A minibinder against the molybdopterin synthase sulfur carrier subunit

The binder covers a surface where the target's strands meet its loops, including a proline-rich stretch near the C terminus. Aromatic and aliphatic side chains are exposed there, with charged and polar groups around them. The target is the sulfur carrier subunit of molybdopterin synthase from the Terrabacteria group, and the binder is a helical protein of 66 residues. Nothing described here has been made or assayed: structures and binding effects alike are computed.

Target: MASRILKAVITHEMRPHRPMKIAIKLFAGLRDRAGTGDLSVELPEGATVRDAIEAAQHNAPKKWAAPTSLMAAVNNEYVEFTDTVADGDELALIPPVSGG

Starting binder: QPSRSRFSPEFEEAIRRILALARRFRAGEISDEEFRREGEALFVRYILPHEGYTARDFEDMFNFLR

The binder's first helix lies across target M71, N76, Y78 and I94. Its loop residues F7, H50 and Y53 meet the target's tail between P95 and V97, and its third helix runs over target K25, F27, A28 and A92. Each mutant is made from the best design so far, the incumbent, and compared with it. Mutated positions always belong to the binder.

The first mutant combines F to Y at position 7, L to I at 19 and Y to A at 53. Its predicted affinity comes out far behind the starting design's. No reliable pose emerges, so the new contacts are unknown. Alanine can hardly replace binder Y53, which rests on target A28, P95 and V97 and hydrogen-bonds to the P95 backbone, but the other mutations may share responsibility.

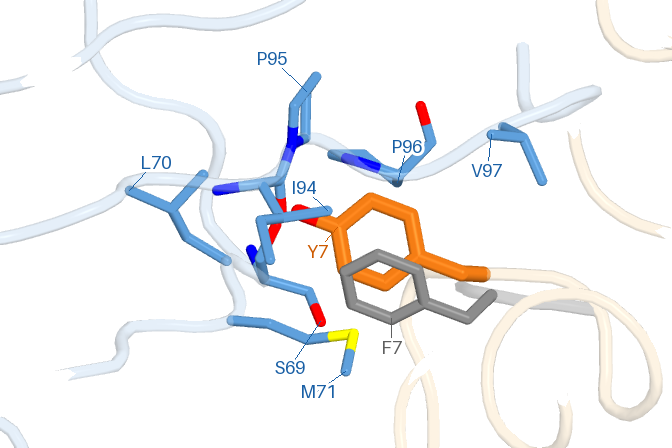
F to Y at position 7, overlaid on the earlier pose near target M71 and I94 to V97, with the old side chain gray, the new one orange and target residues blue. In every panel, a dashed line is a polar contact in that particular model; the discussion ignores those that don't recur across predictions.

Our model suggests that L to F at position 65 enhances recognition of the target. The third-helix residue keeps its contact and backbone hydrogen bond with target N76 and now also reaches target A92. The ring probably covers nonpolar surface that leucine leaves open. This mutant becomes the incumbent.

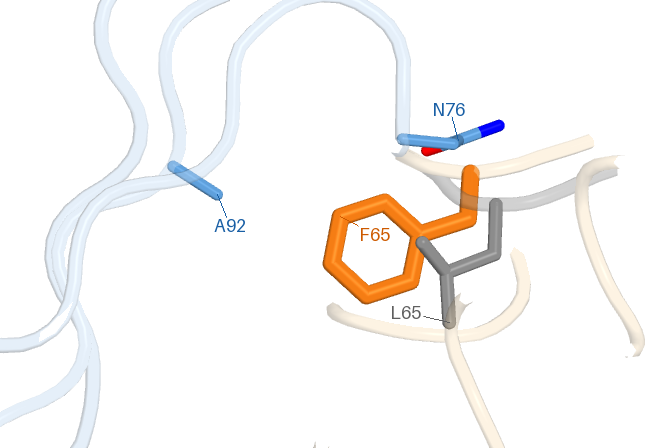
L to F at position 65, beside target N76 and A92.

Scoring of Y to F at position 53, D to G at 57 and M to A at 61 predicts binding far below the incumbent's. The complex cannot be modelled with confidence. The mutations remove a hydroxyl near target P95, the carboxylate paired with target R31 and most of a side chain lying on target F27. Glycine may also loosen the third helix.

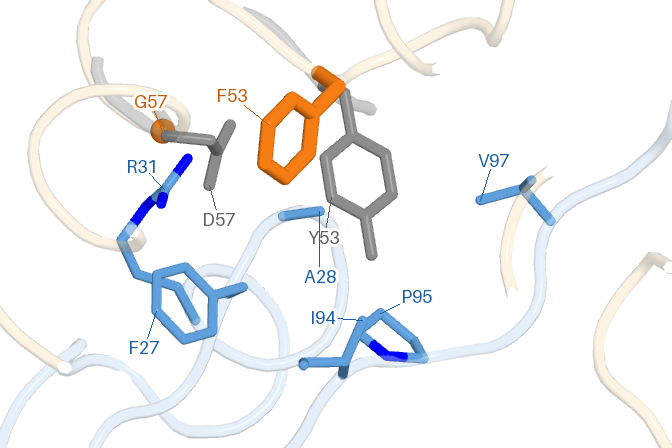
Y to F at position 53 and D to G at 57, overlaid on the earlier pose near target F27, A28, R31 and P95.

With I to V at position 47 and F to Y at 62, predicted affinity comes out ahead. These residues, in the second and third helices, make no lasting contact with the target before or after, so the contacts do not explain the gain. Both mutations are carried forward.

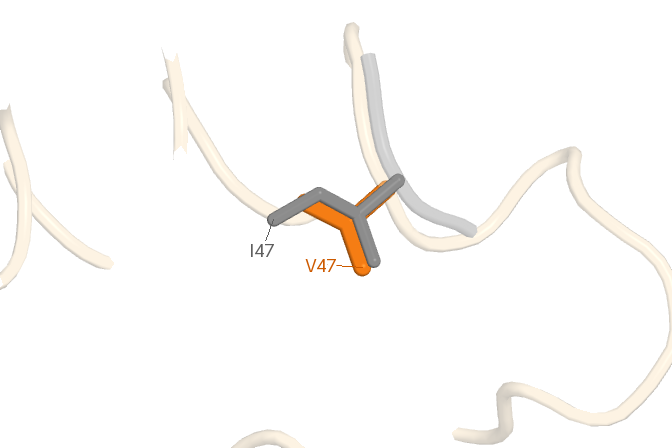
I to V at position 47, with no target residue close enough to draw.

The model suggests that A to N at position 22 with H to L at 50 greatly hinders recognition. In the incumbent, binder A22 sits against target N76 and binder H50 against target V97. Leucine might seem a natural partner for valine, but the mutant has no dependable pose, and the two effects cannot be separated.

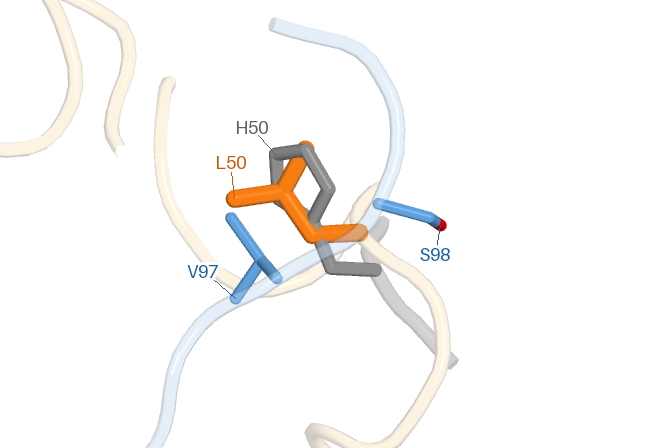
H to L at position 50, near target V97 and S98.

Scoring places the predicted binding of Y to K at position 53, D to I at 57 and F to T at 65 far below the incumbent's. Its placement on the target is uncertain. Two rings that cover nonpolar surface are gone, and the salt bridge to target R31 loses its acid, while the new lysine could be repelled by that arginine.

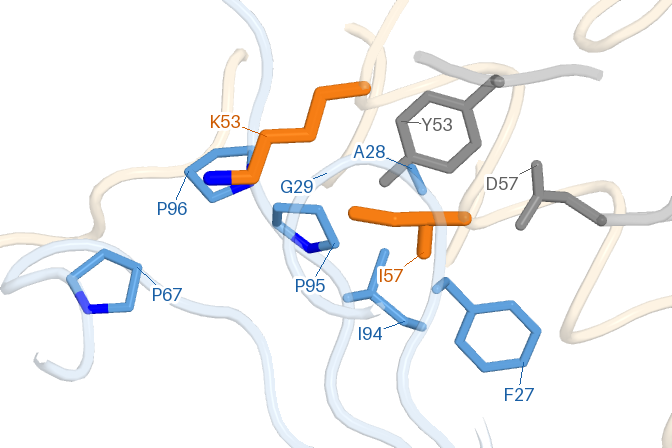
Y to K at position 53 and D to I at 57, overlaid on the earlier pose near target F27, A28 and P95.

For R to H at position 6, A to R at 22 and D to E at 60, the computed affinity falls far behind. Again no pose can be trusted. Binder R6 only grazes the target's tail, whereas binder D60 lies on target F27 and pairs with target K25. Glutamate preserves that charge, making the bulky arginine beside target N76 a plausible, though unproven, cause.

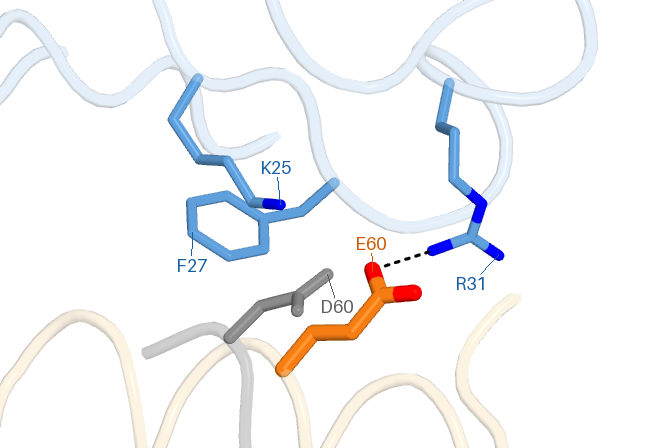
D to E at position 60, near target K25, F27 and R31.

Our model suggests that R to L at position 16, L to H at 19 and D to F at 57 together severely weaken recognition. It finds no convincing arrangement of the chains. Both first-helix mutations alter residues that rest on target Y78, and phenylalanine cannot form the salt bridge to target R31.

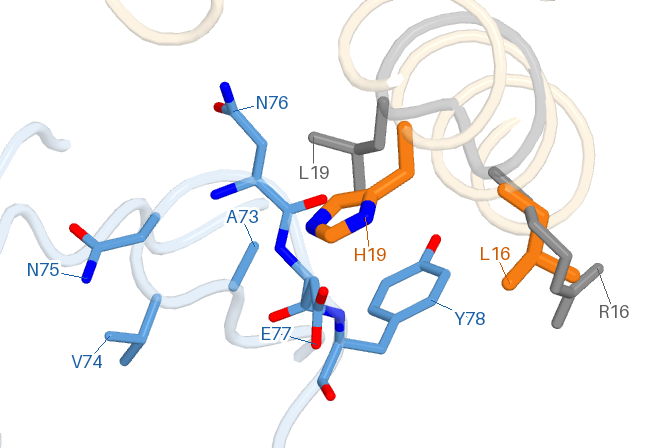
L to H at position 19 and R to L at 16, overlaid on the earlier pose near target A73, N76 and Y78.

Scoring of R to N at position 4, A to S at 22 and D to F at 57 predicts binding below the incumbent's. Position 4 stays clear of the target, and binder S22 hydrogen-bonds to target N76. Binder F57 touches target F27 but lacks the aspartate's links to target A28 and R31. Binder H50 leaves target V97, Y53 loses target A28 and its bond to the P95 backbone, and binder R26 approaches the like charge of target K25. New contacts by binder F64 apparently do not compensate.

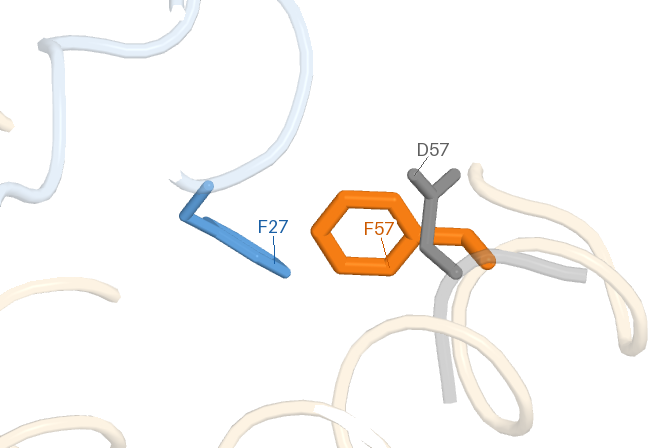
D to F at position 57 beside target F27, with the old binder overlaid on the new pose.

The predicted affinity of F to Y at position 7 with M to S at 61 comes out about even. Binder Y7 keeps target P96, adds contacts with target M71 and P95, and hydrogen-bonds to the backbone at M71 and I94. Binder S61 still touches target F27. A gain may offset a loss, but tyrosine at 7 is evidently tolerable here, which points toward positions 19 and 53 in the first mutant. The incumbent stays.

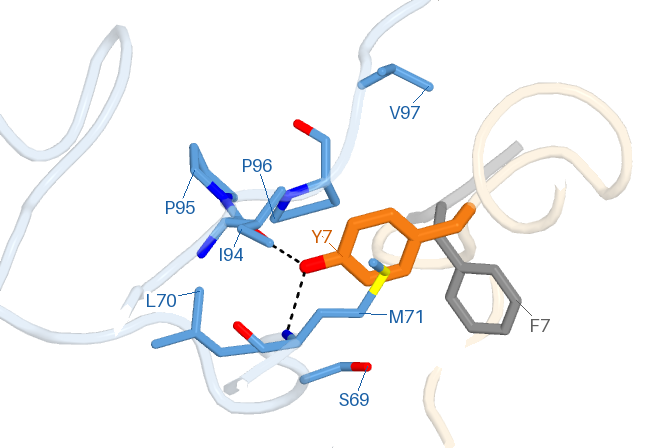
F to Y at position 7, near target M71, I94, P95 and P96.

The model suggests that Y to W at position 53 leaves recognition essentially unchanged. The indole retains target A28 and P95 and adds F27 and I94, while giving up V97 and the bond to the P95 backbone. Broader nonpolar contact seems to make up for these losses. The mutation is not kept.

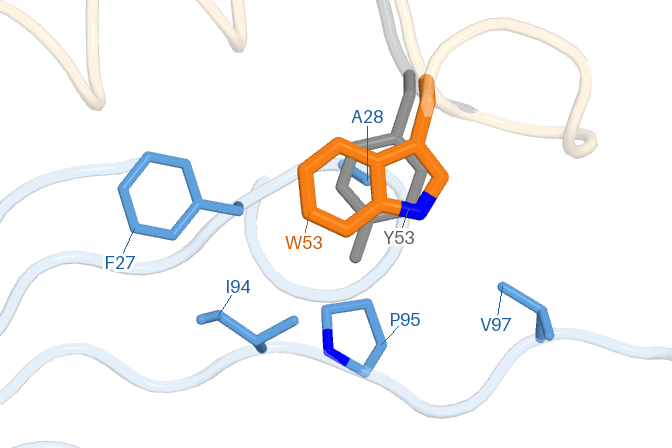
Y to W at position 53, among target F27, A28, I94, P95 and V97.

Scoring puts E to M at position 12 roughly level with the incumbent in predicted binding. Where glutamate only brushes target M71 and Y78, methionine settles against M71 and its backbone bonds to Y78. Binder R23 gains a salt bridge to target E77, but binder I15 trades target I94 for Y78 and binder A22 leaves target N76. The first helix appears to exchange contacts without net benefit, and the incumbent stands.

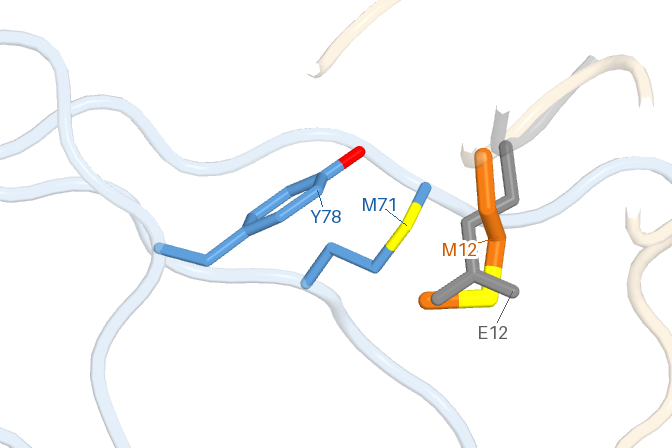
E to M at position 12, beside target M71 and Y78.

With L to G at position 19 and M to F at 61, expected affinity comes out far behind. Binder F61 keeps target F27 and adds I94, but glycine abandons the leucine's contacts with target A73, N76 and Y78. Binder A22 and R23 also lose target N76, and binder I15 loses target I94. This pattern suggests that L19 seats the first helix, although neither mutation is tested alone.

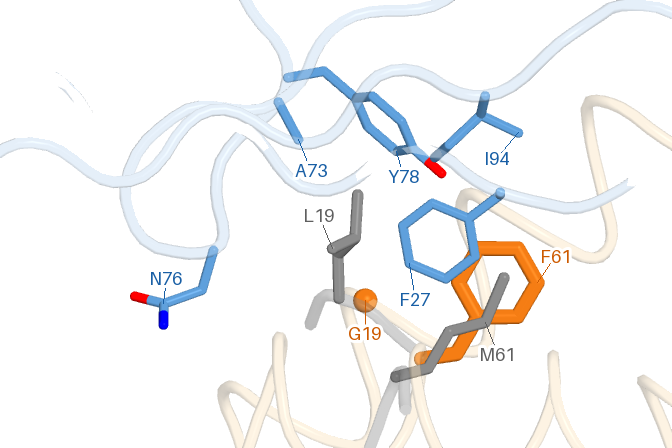
M to F at position 61 and L to G at 19, near target F27, A73, N76, Y78 and I94.

Our model suggests that F to H at position 7, D to G at 57 and F to W at 65 strongly hinder recognition. The bound geometry is unresolved. A more polar ring replaces the one on target P96, the acid facing target R31 disappears, and tryptophan may be too large for the space by target N76 and A92.

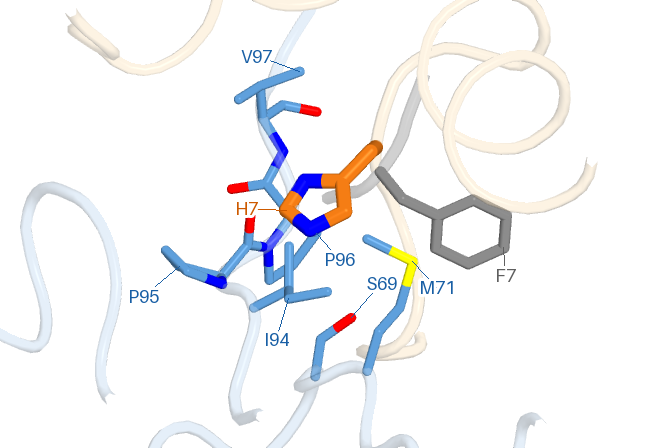
F to H at position 7, overlaid on the earlier pose near target M71, P95 and P96.

Scoring of A to M at position 22 places its predicted binding below the incumbent's. Methionine touches target N76, as alanine does. Across the interface, binder F64 and F65 pick up target A23 and N75, respectively, while binder D60 loses its salt bridge to target K25. The longer side chain may nudge the binder out of position.

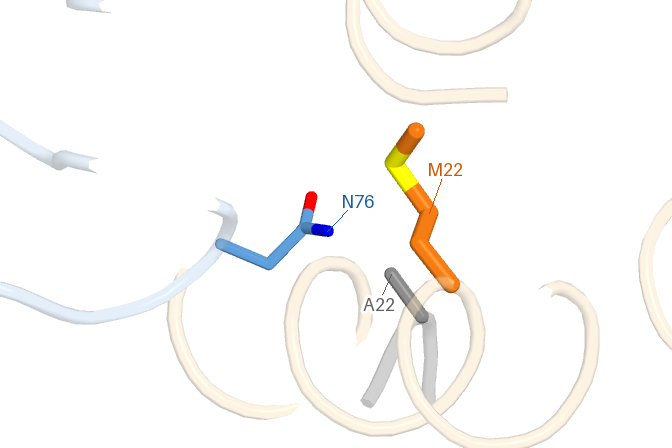
A to M at position 22, beside target N76.

The computed affinity of F to M at position 64 comes out about even. Both side chains contact target K25, E90, L91 and A92, although a salt bridge between binder R26 and target E90 is lost. Nonpolar bulk seems to matter more here than aromaticity. The incumbent keeps its phenylalanine.

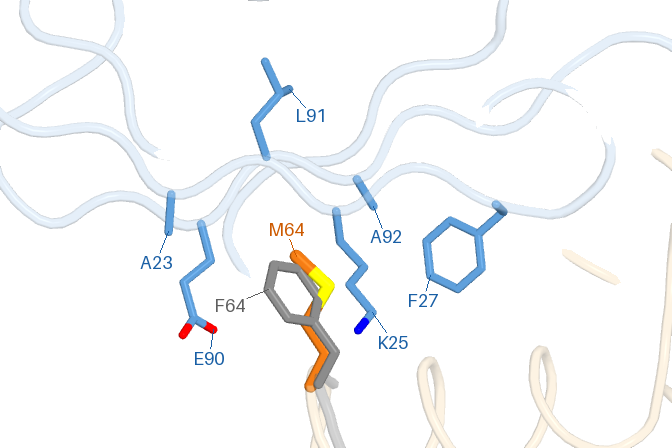
F to M at position 64, near target K25, E90, L91 and A92.

The model suggests that I to L at position 18, D to E at 32 and L to Y at 48 greatly enhance recognition. None of these residues holds a steady target contact in either form. Elsewhere, binder I15 gains target Y78, binder F64 gains target F27, and binder E51 forms a backbone-to-backbone hydrogen bond with target S98. Binder L19 loses target A73, binder R26 its pairing with target E90, and binder D57 its bond to the target A28 backbone. Altered packing within the binder may improve its fit, though no one mutation can be credited. All three enter the incumbent.

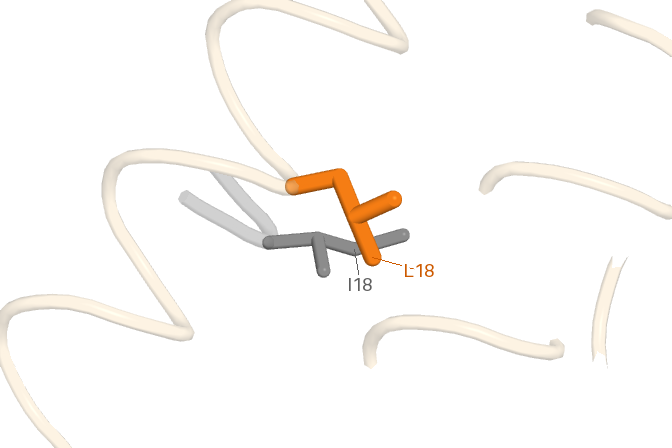
I to L at position 18, with no target residue within drawing range.

Scoring of L to I at position 18 with F to L at 65 predicts binding far below the incumbent's. Both restore starting residues. Binder F65 by now touches target F27, N76, A92 and I94, whereas leucine keeps only N76. Position 18 remains off the interface, yet binder E12 and I15 lose their links to target Y78, and binder E51 its bond to target S98. The result agrees with the earlier benefit of F65, although position 18 may contribute.

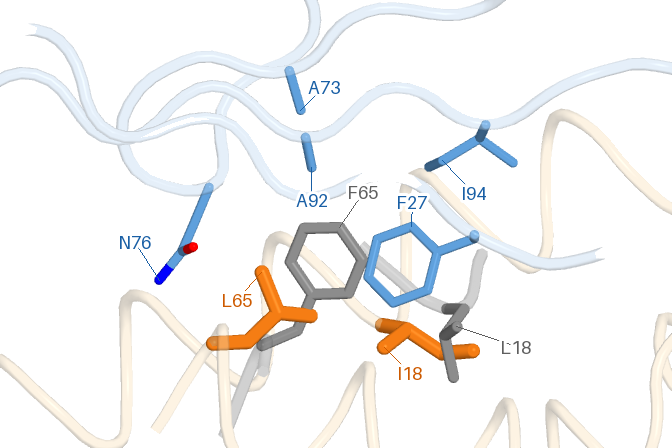
F to L at position 65 and L to I at 18, with target F27, N76, A92 and I94.

The best design overall therefore carries L18, E32, V47, Y48, Y62 and F65. It has a confidently modelled interface and is predicted to bind far better than the start.

Final binder: QPSRSRFSPEFEEAIRRLLALARRFRAGEISEEEFRREGEALFVRYVYPHEGYTARDFEDMYNFFR

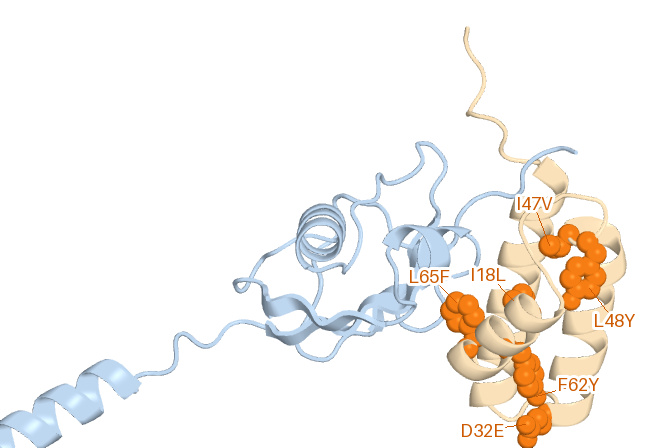
The final complex, with the target pale blue, the binder pale orange and side chains that differ from the start as orange spheres.

The predictions favor a binder that covers the target's nonpolar surface and meets its basic rim with acids. Phenylalanine at binder position 65, against target F27, A92 and I94, is the one gain isolated by a single mutation. Binder F11, I15 and L19 supply nonpolar cover from target V97 across to Y78, with a small alanine preferred at 22 beside target N76. Position 53 accepts tyrosine or tryptophan against target A28 and P95, and position 64 phenylalanine or methionine. Tyrosine at 7 and serine at 61 are tolerated together. Binder D57 and D60 pair with target R31, and D60 with K25 as well.

The predictions argue against enlarging position 22 and, less directly because these changes come only in combination, against replacing L19 or D57 or removing the large ring at 53. Extra contacts alone do not promise stronger predicted binding, and residues away from the interface deserve attention, since they account for much of the computed improvement.